The target is a UPF0033 domain-containing protein from the Terrabacteria group.

Target sequence: MVVDADGLLCPEPIVRLAAAIRQARVGQLIEISATDPGMLADAPAWAHVTRHEILGQRSEGERHIFWIRKVHD

Starting nanobody, numbered sequentially like the target: EVQLLESGGGLVQPGGSLRLSCAASGRTLSGYSMAWFRQAPGKERELVSEITSFGYTNYADSVKGRFTISRDNSKNTLYLQMNSLKPEDTAVYYCNANTYDGGRSSEYWGQGTLVTVSS

Predicted complex (target, then binder):
């Protein structure tokens, strides 16, 4: 599941991530792209609090990509 | 709407190789995660491999080191290179595309291509 949050500012990338996770199947991979530098802290914190799994992240200039597995409903 | 058409299935001996293709039409795949699933007779459909729009790849443990997923966005095509094939790889293989846009998830499936690994 590919989620585009580029150009959005806090809290909108996290709101969009949370909405996408609700529609995902358990075990589904979510890829979210964002340009808000706050996401470097917010995405790992959100995944930790919600108990979903961060599989990795990558930055390409100002773009930050996160790969998250939905592990529960 | 996205339409997916798999090809490249067939009969192959154990230890052989096949390359599956999934041609997409209707939309470009650049904003989609793509995957291969398979279903053997009497079993549930299982994820074989996936590749995201930014190129993150994942493999089922049973195929790691033998199968390679790739995509060519210029040809709007997904591939699965299957090496060192085993009888347990026999299944119908399905192409899958998924995205999240406009507050909604979308998912598309191909009709499948049969792979038979038998001597």
């Amino acid at each position: 599941m590919v989620v585009d949050a580029d150009g959005l500012l806090c809290p909108e990338p996290i709101v969009r991530l949370a909405a996408a996770i609700r529609q995902a199947r358990v075990g589904q991979l979510i890829e979210i792209s964002a340009t808000d530098p706050g996401m470097l802290a917010d995405a790992p914190a959100w995944a930790h609090v919600t108990r979903h799994e961060i599989l990795g992240q990558r930055s390409e200039g100002e773009r930050h990509i996160f790969w998250i597995r939905k592990v529960h409903d | 709407e996205v339409q997916l058409l798999e090809s490249g299935g067939g009969l192959v001996q154990p230890g052989g190789s096949l390359r599956l293709s999934c041609a997409a039409s209707g939309r470009t795949l650049s904003g989609y995660s793509m995957a291969w699933f398979r279903q053997a007779p009497g079993k549930e459909r299982e994820l074989v491999s996936e590749i995201t729009s930014f190129g993150y790849t994942n493999y089922a443990d049973s195929v790691k080191g033998r199968f390679t997923i790739s995509r060519d966005n210029s040809k709007n095509t997904l591939y699965l290179q299957m090496n060192s094939l085993k009888p347990e790889d026999t299944a119908v293989y399905y192409c899958n595309a998924n995205t999240y846009d406009g507050g909604r998830s979308s998912e598309y499936w191909g009709q499948g291509t049969l792979v038979t690994v038998s001597s």

All structures and outcomes here are computed predictions, untested by experiment.

## Mutant 1: Y56F

What happens when Y56F removes a hydroxyl from the binder's CDR2?

Result: Predicted binding is much weaker. The ring still rests on target L29, L55 and W67, but binder E50 loses its salt bridge to target R69 as new hydrogen bonds form elsewhere. These shifts do not clearly explain so large a drop.

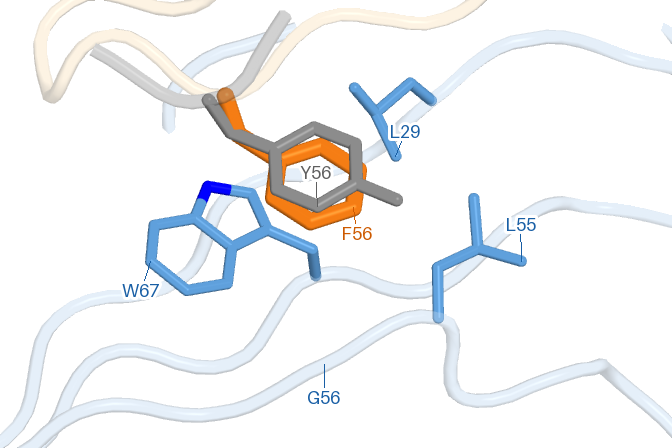
Y56F, with the old side chain gray, the new one orange, and target L29, L55 and W67 blue. The close-ups each come from a single predicted structure, whose polar contacts are dashed; some don't hold up in repeat predictions, and the text doesn't count them.

## Mutant 2: N58D

How does a negative charge in CDR2, N58D, fare?

Result: The substitution is computed to be unfavorable. N58 only grazes target R69, whereas D58 forms a salt bridge with it. Binder E50 loses its own bridge to that arginine, so the new pair seems merely to replace the old.

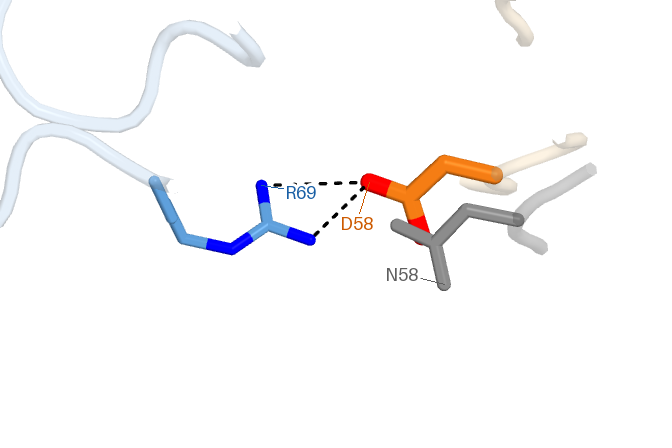
N58D beside target R69.

## Mutant 3: F54W+E107K

What if F54W+E107K enlarges a CDR2 ring and reverses a CDR3 charge?

Result: The mutant is far less likely to bind, by the model, which cannot place it reliably. F54 originally lies against target E31, S33, R63 and I65, and E107 pairs with target R25. Crowding or charge repulsion could be responsible.

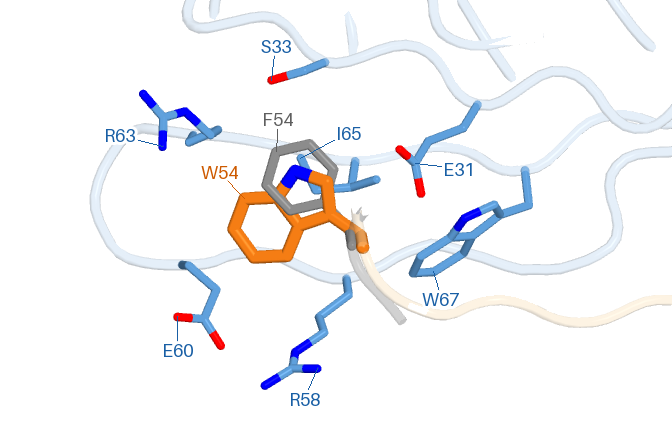
F54W near target E31, S33, R63 and I65.

## Mutant 4: Y56H

Can histidine stand in for tyrosine in Y56H?

Result: This is predicted to be very damaging, and no dependable bound arrangement emerges. A smaller, more polar ring probably suits the hydrophobic patch of target L29, L55 and W67 poorly.

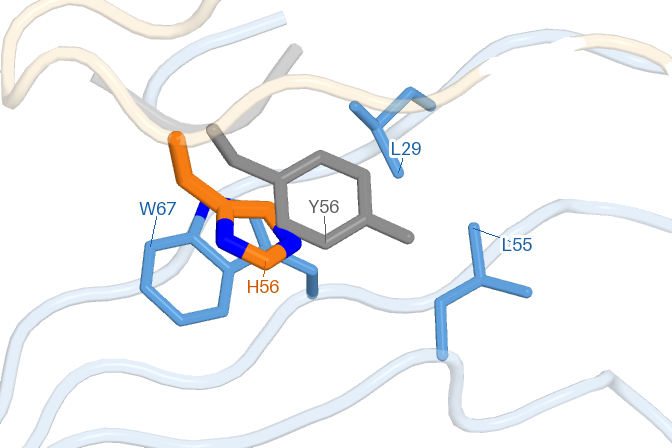
Y56H with target L29, L55 and W67.

## Mutant 5: Y56M+N98Y

What about Y56M+N98Y, which removes a ring from CDR2 and adds one to CDR3?

Result: Predicted binding is greatly reduced, and the binder's placement is uncertain. The pair replaces both the aromatic on the hydrophobic patch and the asparagine that hydrogen-bonds to the backbone of target M1. Either change could matter.

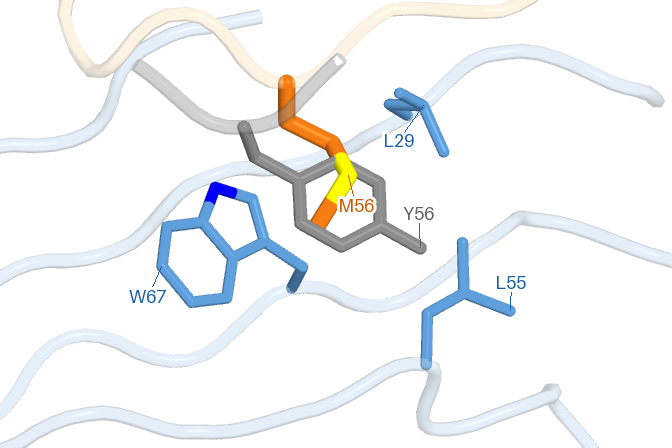
Y56M with target L29, L55 and W67.

## Mutant 6: Y56R

Does a long, charged side chain, Y56R, suit this position?

Result: It is computed to be strongly unfavorable. Arginine touches target L55 and W67 and hydrogen-bonds to the L55 backbone, but leaves target L29. Binder E50 also loses its salt bridge, and binder T52 its hydrogen bond to target W67, suggesting that the disturbance spreads.

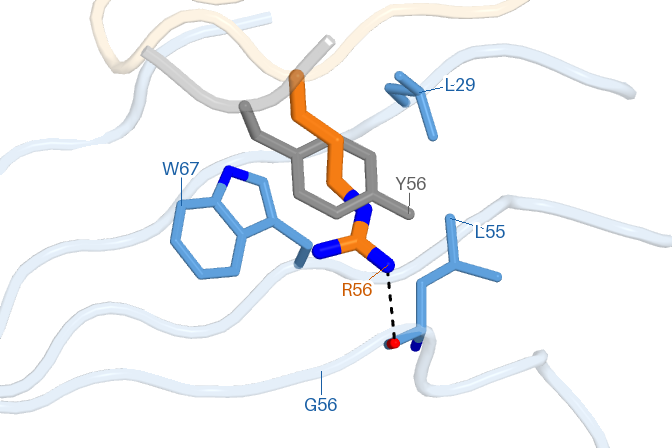
Y56R among target L29, L55, G56 and W67.

## Mutant 7: T52S

Does the single methyl group that T52S takes from CDR2 matter?

Result: Predicted binding is weaker. Serine keeps the hydrogen bonds to target E31 and W67 but no longer reaches target L29. Threonine appears to do two jobs, bonding through its hydroxyl and packing through its methyl.

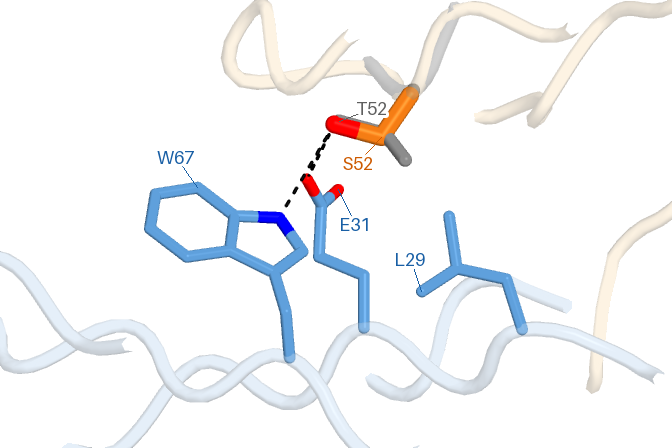
T52S beside target L29, E31 and W67.

## Mutant 8: T52S+Y100N

What follows when T52S+Y100N also shrinks a CDR3 side chain?

Result: By the model, binding is much less likely, with no trustworthy complex. Y100 ordinarily covers target M1, V3, A19 and A20, between a strand and a helix. Asparagine is probably too small and polar for that surface, though its effect is seen only alongside T52S.

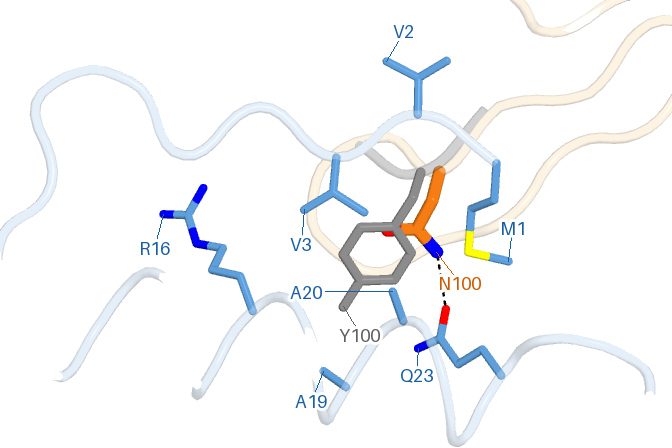
Y100N near target M1, V3, A19 and A20.

## Mutant 9: Y56F+S105A

How does the starting design respond to Y56F+S105A, which strips a hydroxyl from both CDR2 and CDR3?

Result: Predicted binding is improved, and this becomes the best design so far. F56 keeps the tyrosine's packing partners. A105 retains its backbone hydrogen bond to target Q23 and trades the side-chain bond for packing against that residue. Since Y56F alone does badly, S105A makes the difference in this background, perhaps because alanine is easier to bury.

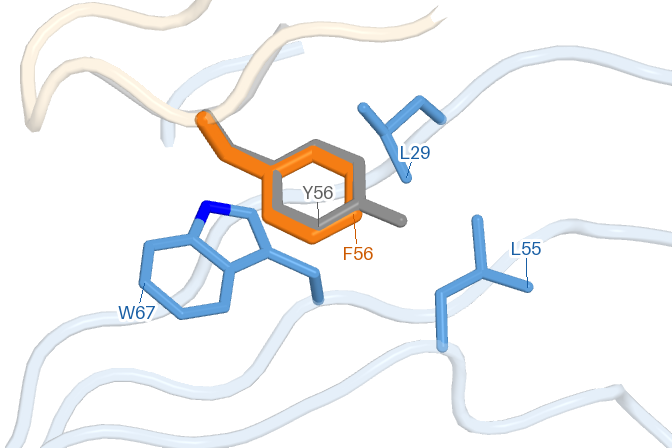
Y56F against target L29, L55 and W67.

## Mutant 10: F56W

With that pair carried forward, what does the larger ring of F56W do?

Result: Predicted binding is essentially unchanged, so F56 stays. Tryptophan keeps target L55 and W67 and exchanges target L29 for G56. The extra bulk seems to shift the contact without improving it.

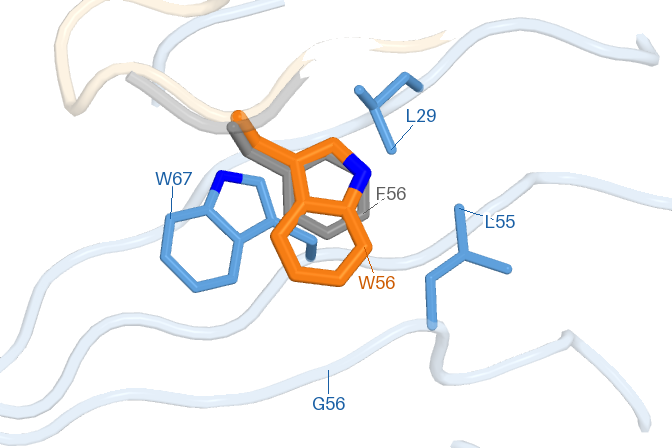
F56W among target L29, L55, G56 and W67.

## Mutant 11: Y100F

Does the CDR3 tyrosine need the hydroxyl that Y100F deletes?

Result: The substitution is predicted to be advantageous and is kept. F100 preserves the packing and the backbone hydrogen bond with target V2, and also reaches target R16, while binder A105 gains contact with target M1. A plain ring may settle better into this largely nonpolar site.

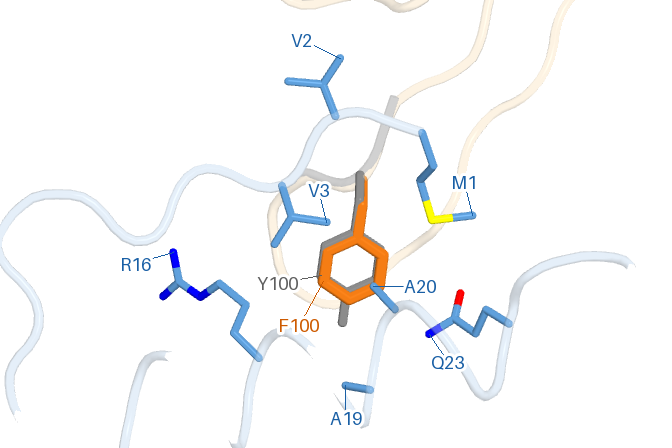
Y100F among target M1, V2, V3, R16, A19 and A20.

## Mutant 12: S33G+F100R

What if S33G+F100R removes a CDR1 side chain and puts a charge in CDR3?

Result: Predicted binding is far weaker. G33 loses serine's hydrogen bond to the backbone of target M1. R100 adds hydrogen bonds to target D4 and Q23, but of the ring's packing partners it keeps only V3. Polar contacts may be poor compensation, although the two substitutions cannot be separated.

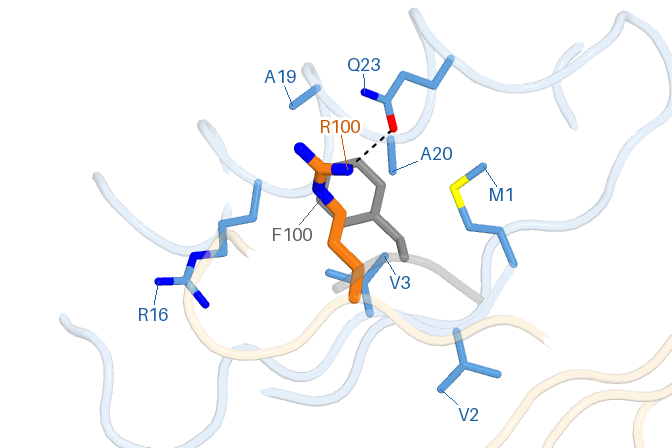
F100R near target V2, V3, A19, A20 and Q23.

## Mutant 13: L29I+N58L+S106Y

What comes of one substitution in each binder CDR, L29I+N58L+S106Y?

Result: The mutant is more likely to bind, by the model, and all three are carried forward. L58 lies against target L29 and L55, extending the hydrophobic contact, while binder I29 and Y106 make no lasting contact. N58L is therefore a plausible but unproven cause. The gain comes despite the loss of binder E50's salt bridge.

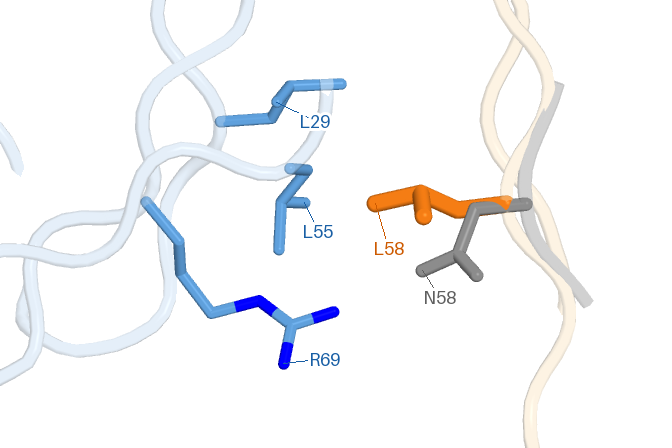
N58L beside target L29, L55 and R69.

## Mutant 14: G31F+S33R

How do two bulkier CDR1 residues, G31F+S33R, affect the best design so far?

Result: The pair is computed to be unfavorable. F31, like the glycine, hardly reaches target V2. R33 contacts target M1 but sits near target R25, where like charges may repel. Binder T52 and L58 also lose packing against target W67 and L55, respectively.

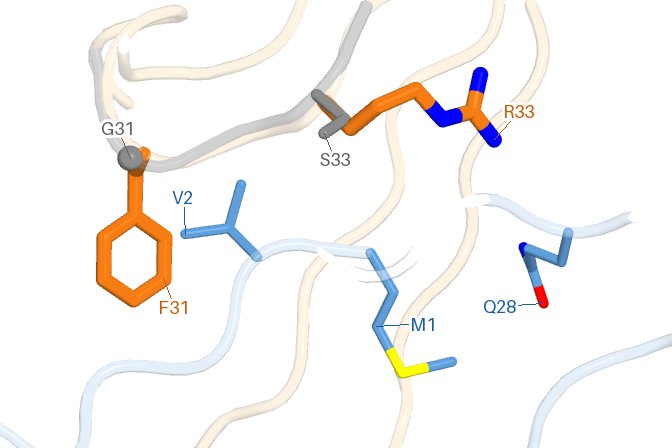
G31F+S33R with target M1, V2 and Q28.

## Mutant 15: T52R+F100Y

What happens when T52R+F100Y lengthens a CDR2 side chain and restores the CDR3 tyrosine?

Result: Predicted binding is sharply reduced, and no reliable complex is found. Tyrosine at 100 is compatible with earlier complexes, so suspicion falls mainly on arginine, which may not fit where T52 nestles against target L29, E31 and W67. T52R is not tested alone, however.

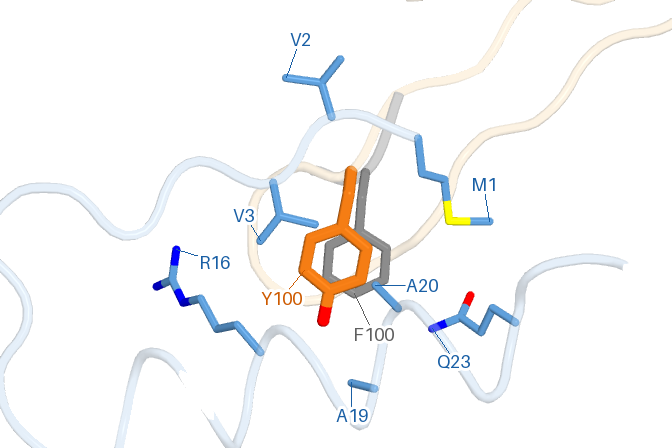
F100Y near target M1, V3, R16, A19 and A20.

## Mutant 16: F54W+N98H

Is there room for larger residues in both CDR2 and CDR3 with F54W+N98H?

Result: The combination is predicted to be highly damaging. H98 keeps the hydrogen bond to target M1 and adds one to target Q28. W54 gains contact with target E60 but loses target S33 and the backbone hydrogen bond to target R58. Both mutants containing F54W do badly, which implicates tryptophan without isolating it.

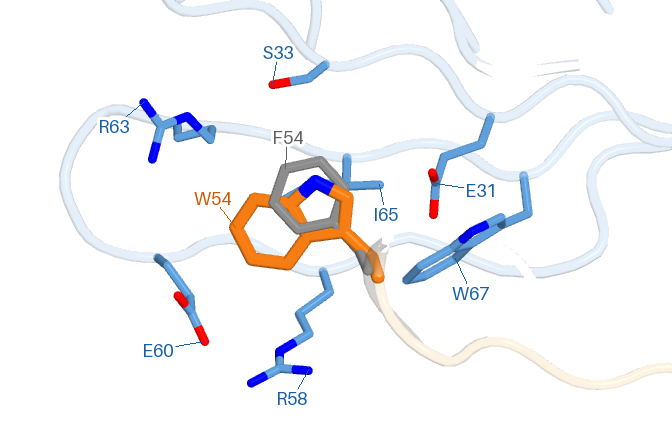
F54W among target E31, S33, R58, E60, R63 and I65.

## What this target wants

The best design overall is mutant 13, carrying L29I+Y56F+N58L+Y100F+S105A+S106Y, and its predicted binding is much stronger than that of the starting nanobody.

Final sequence: EVQLLESGGGLVQPGGSLRLSCAASGRTISGYSMAWFRQAPGKERELVSEITSFGFTLYADSVKGRFTISRDNSKNTLYLQMNSLKPEDTAVYYCNANTFDGGRAYEYWGQGTLVTVSS

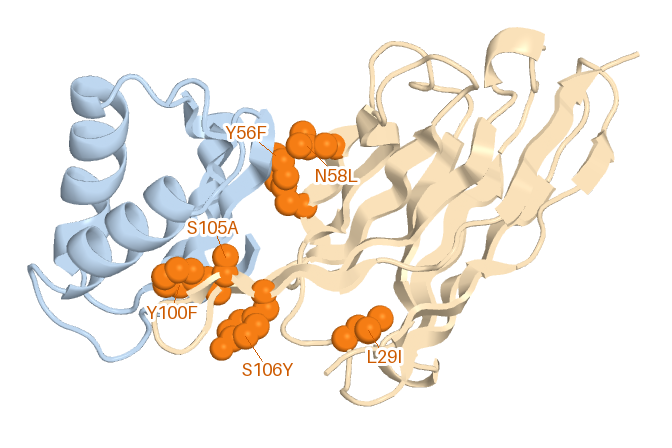
The final complex, with the target pale blue, the binder pale orange and the side chains that differ from the start as orange spheres.

In CDR2, the predictions favor hydrophobic cover for the strand surface formed by target L29, L55 and W67. That means a large aromatic at binder position 56 and probably leucine at 58. Phenylalanine and tryptophan do about equally well at 56 alongside A105, but with S105, tyrosine does far better than phenylalanine. Nearby, binder T52, S53 and F54 all hydrogen-bond to target E31, and threonine's methyl and the F54 ring appear worth keeping.

In CDR3, the predictions favor phenylalanine at 100, lying between the target's first strand and its helix, and alanine at 105, against target M1 and Q23. Binder N98, T99 and F100 hydrogen-bond to the backbone of that first strand, G103 bonds to target Q23, and E107 pairs with target R25.

The predictions disfavor histidine or arginine at 56, serine at 52 and aspartate at 58. With less certainty, because they appear only in combinations, they also disfavor tryptophan at 54, arginine at 33 or 52, and asparagine or arginine at 100. Overall, the model prefers close nonpolar packing around preserved backbone hydrogen bonds to added charges.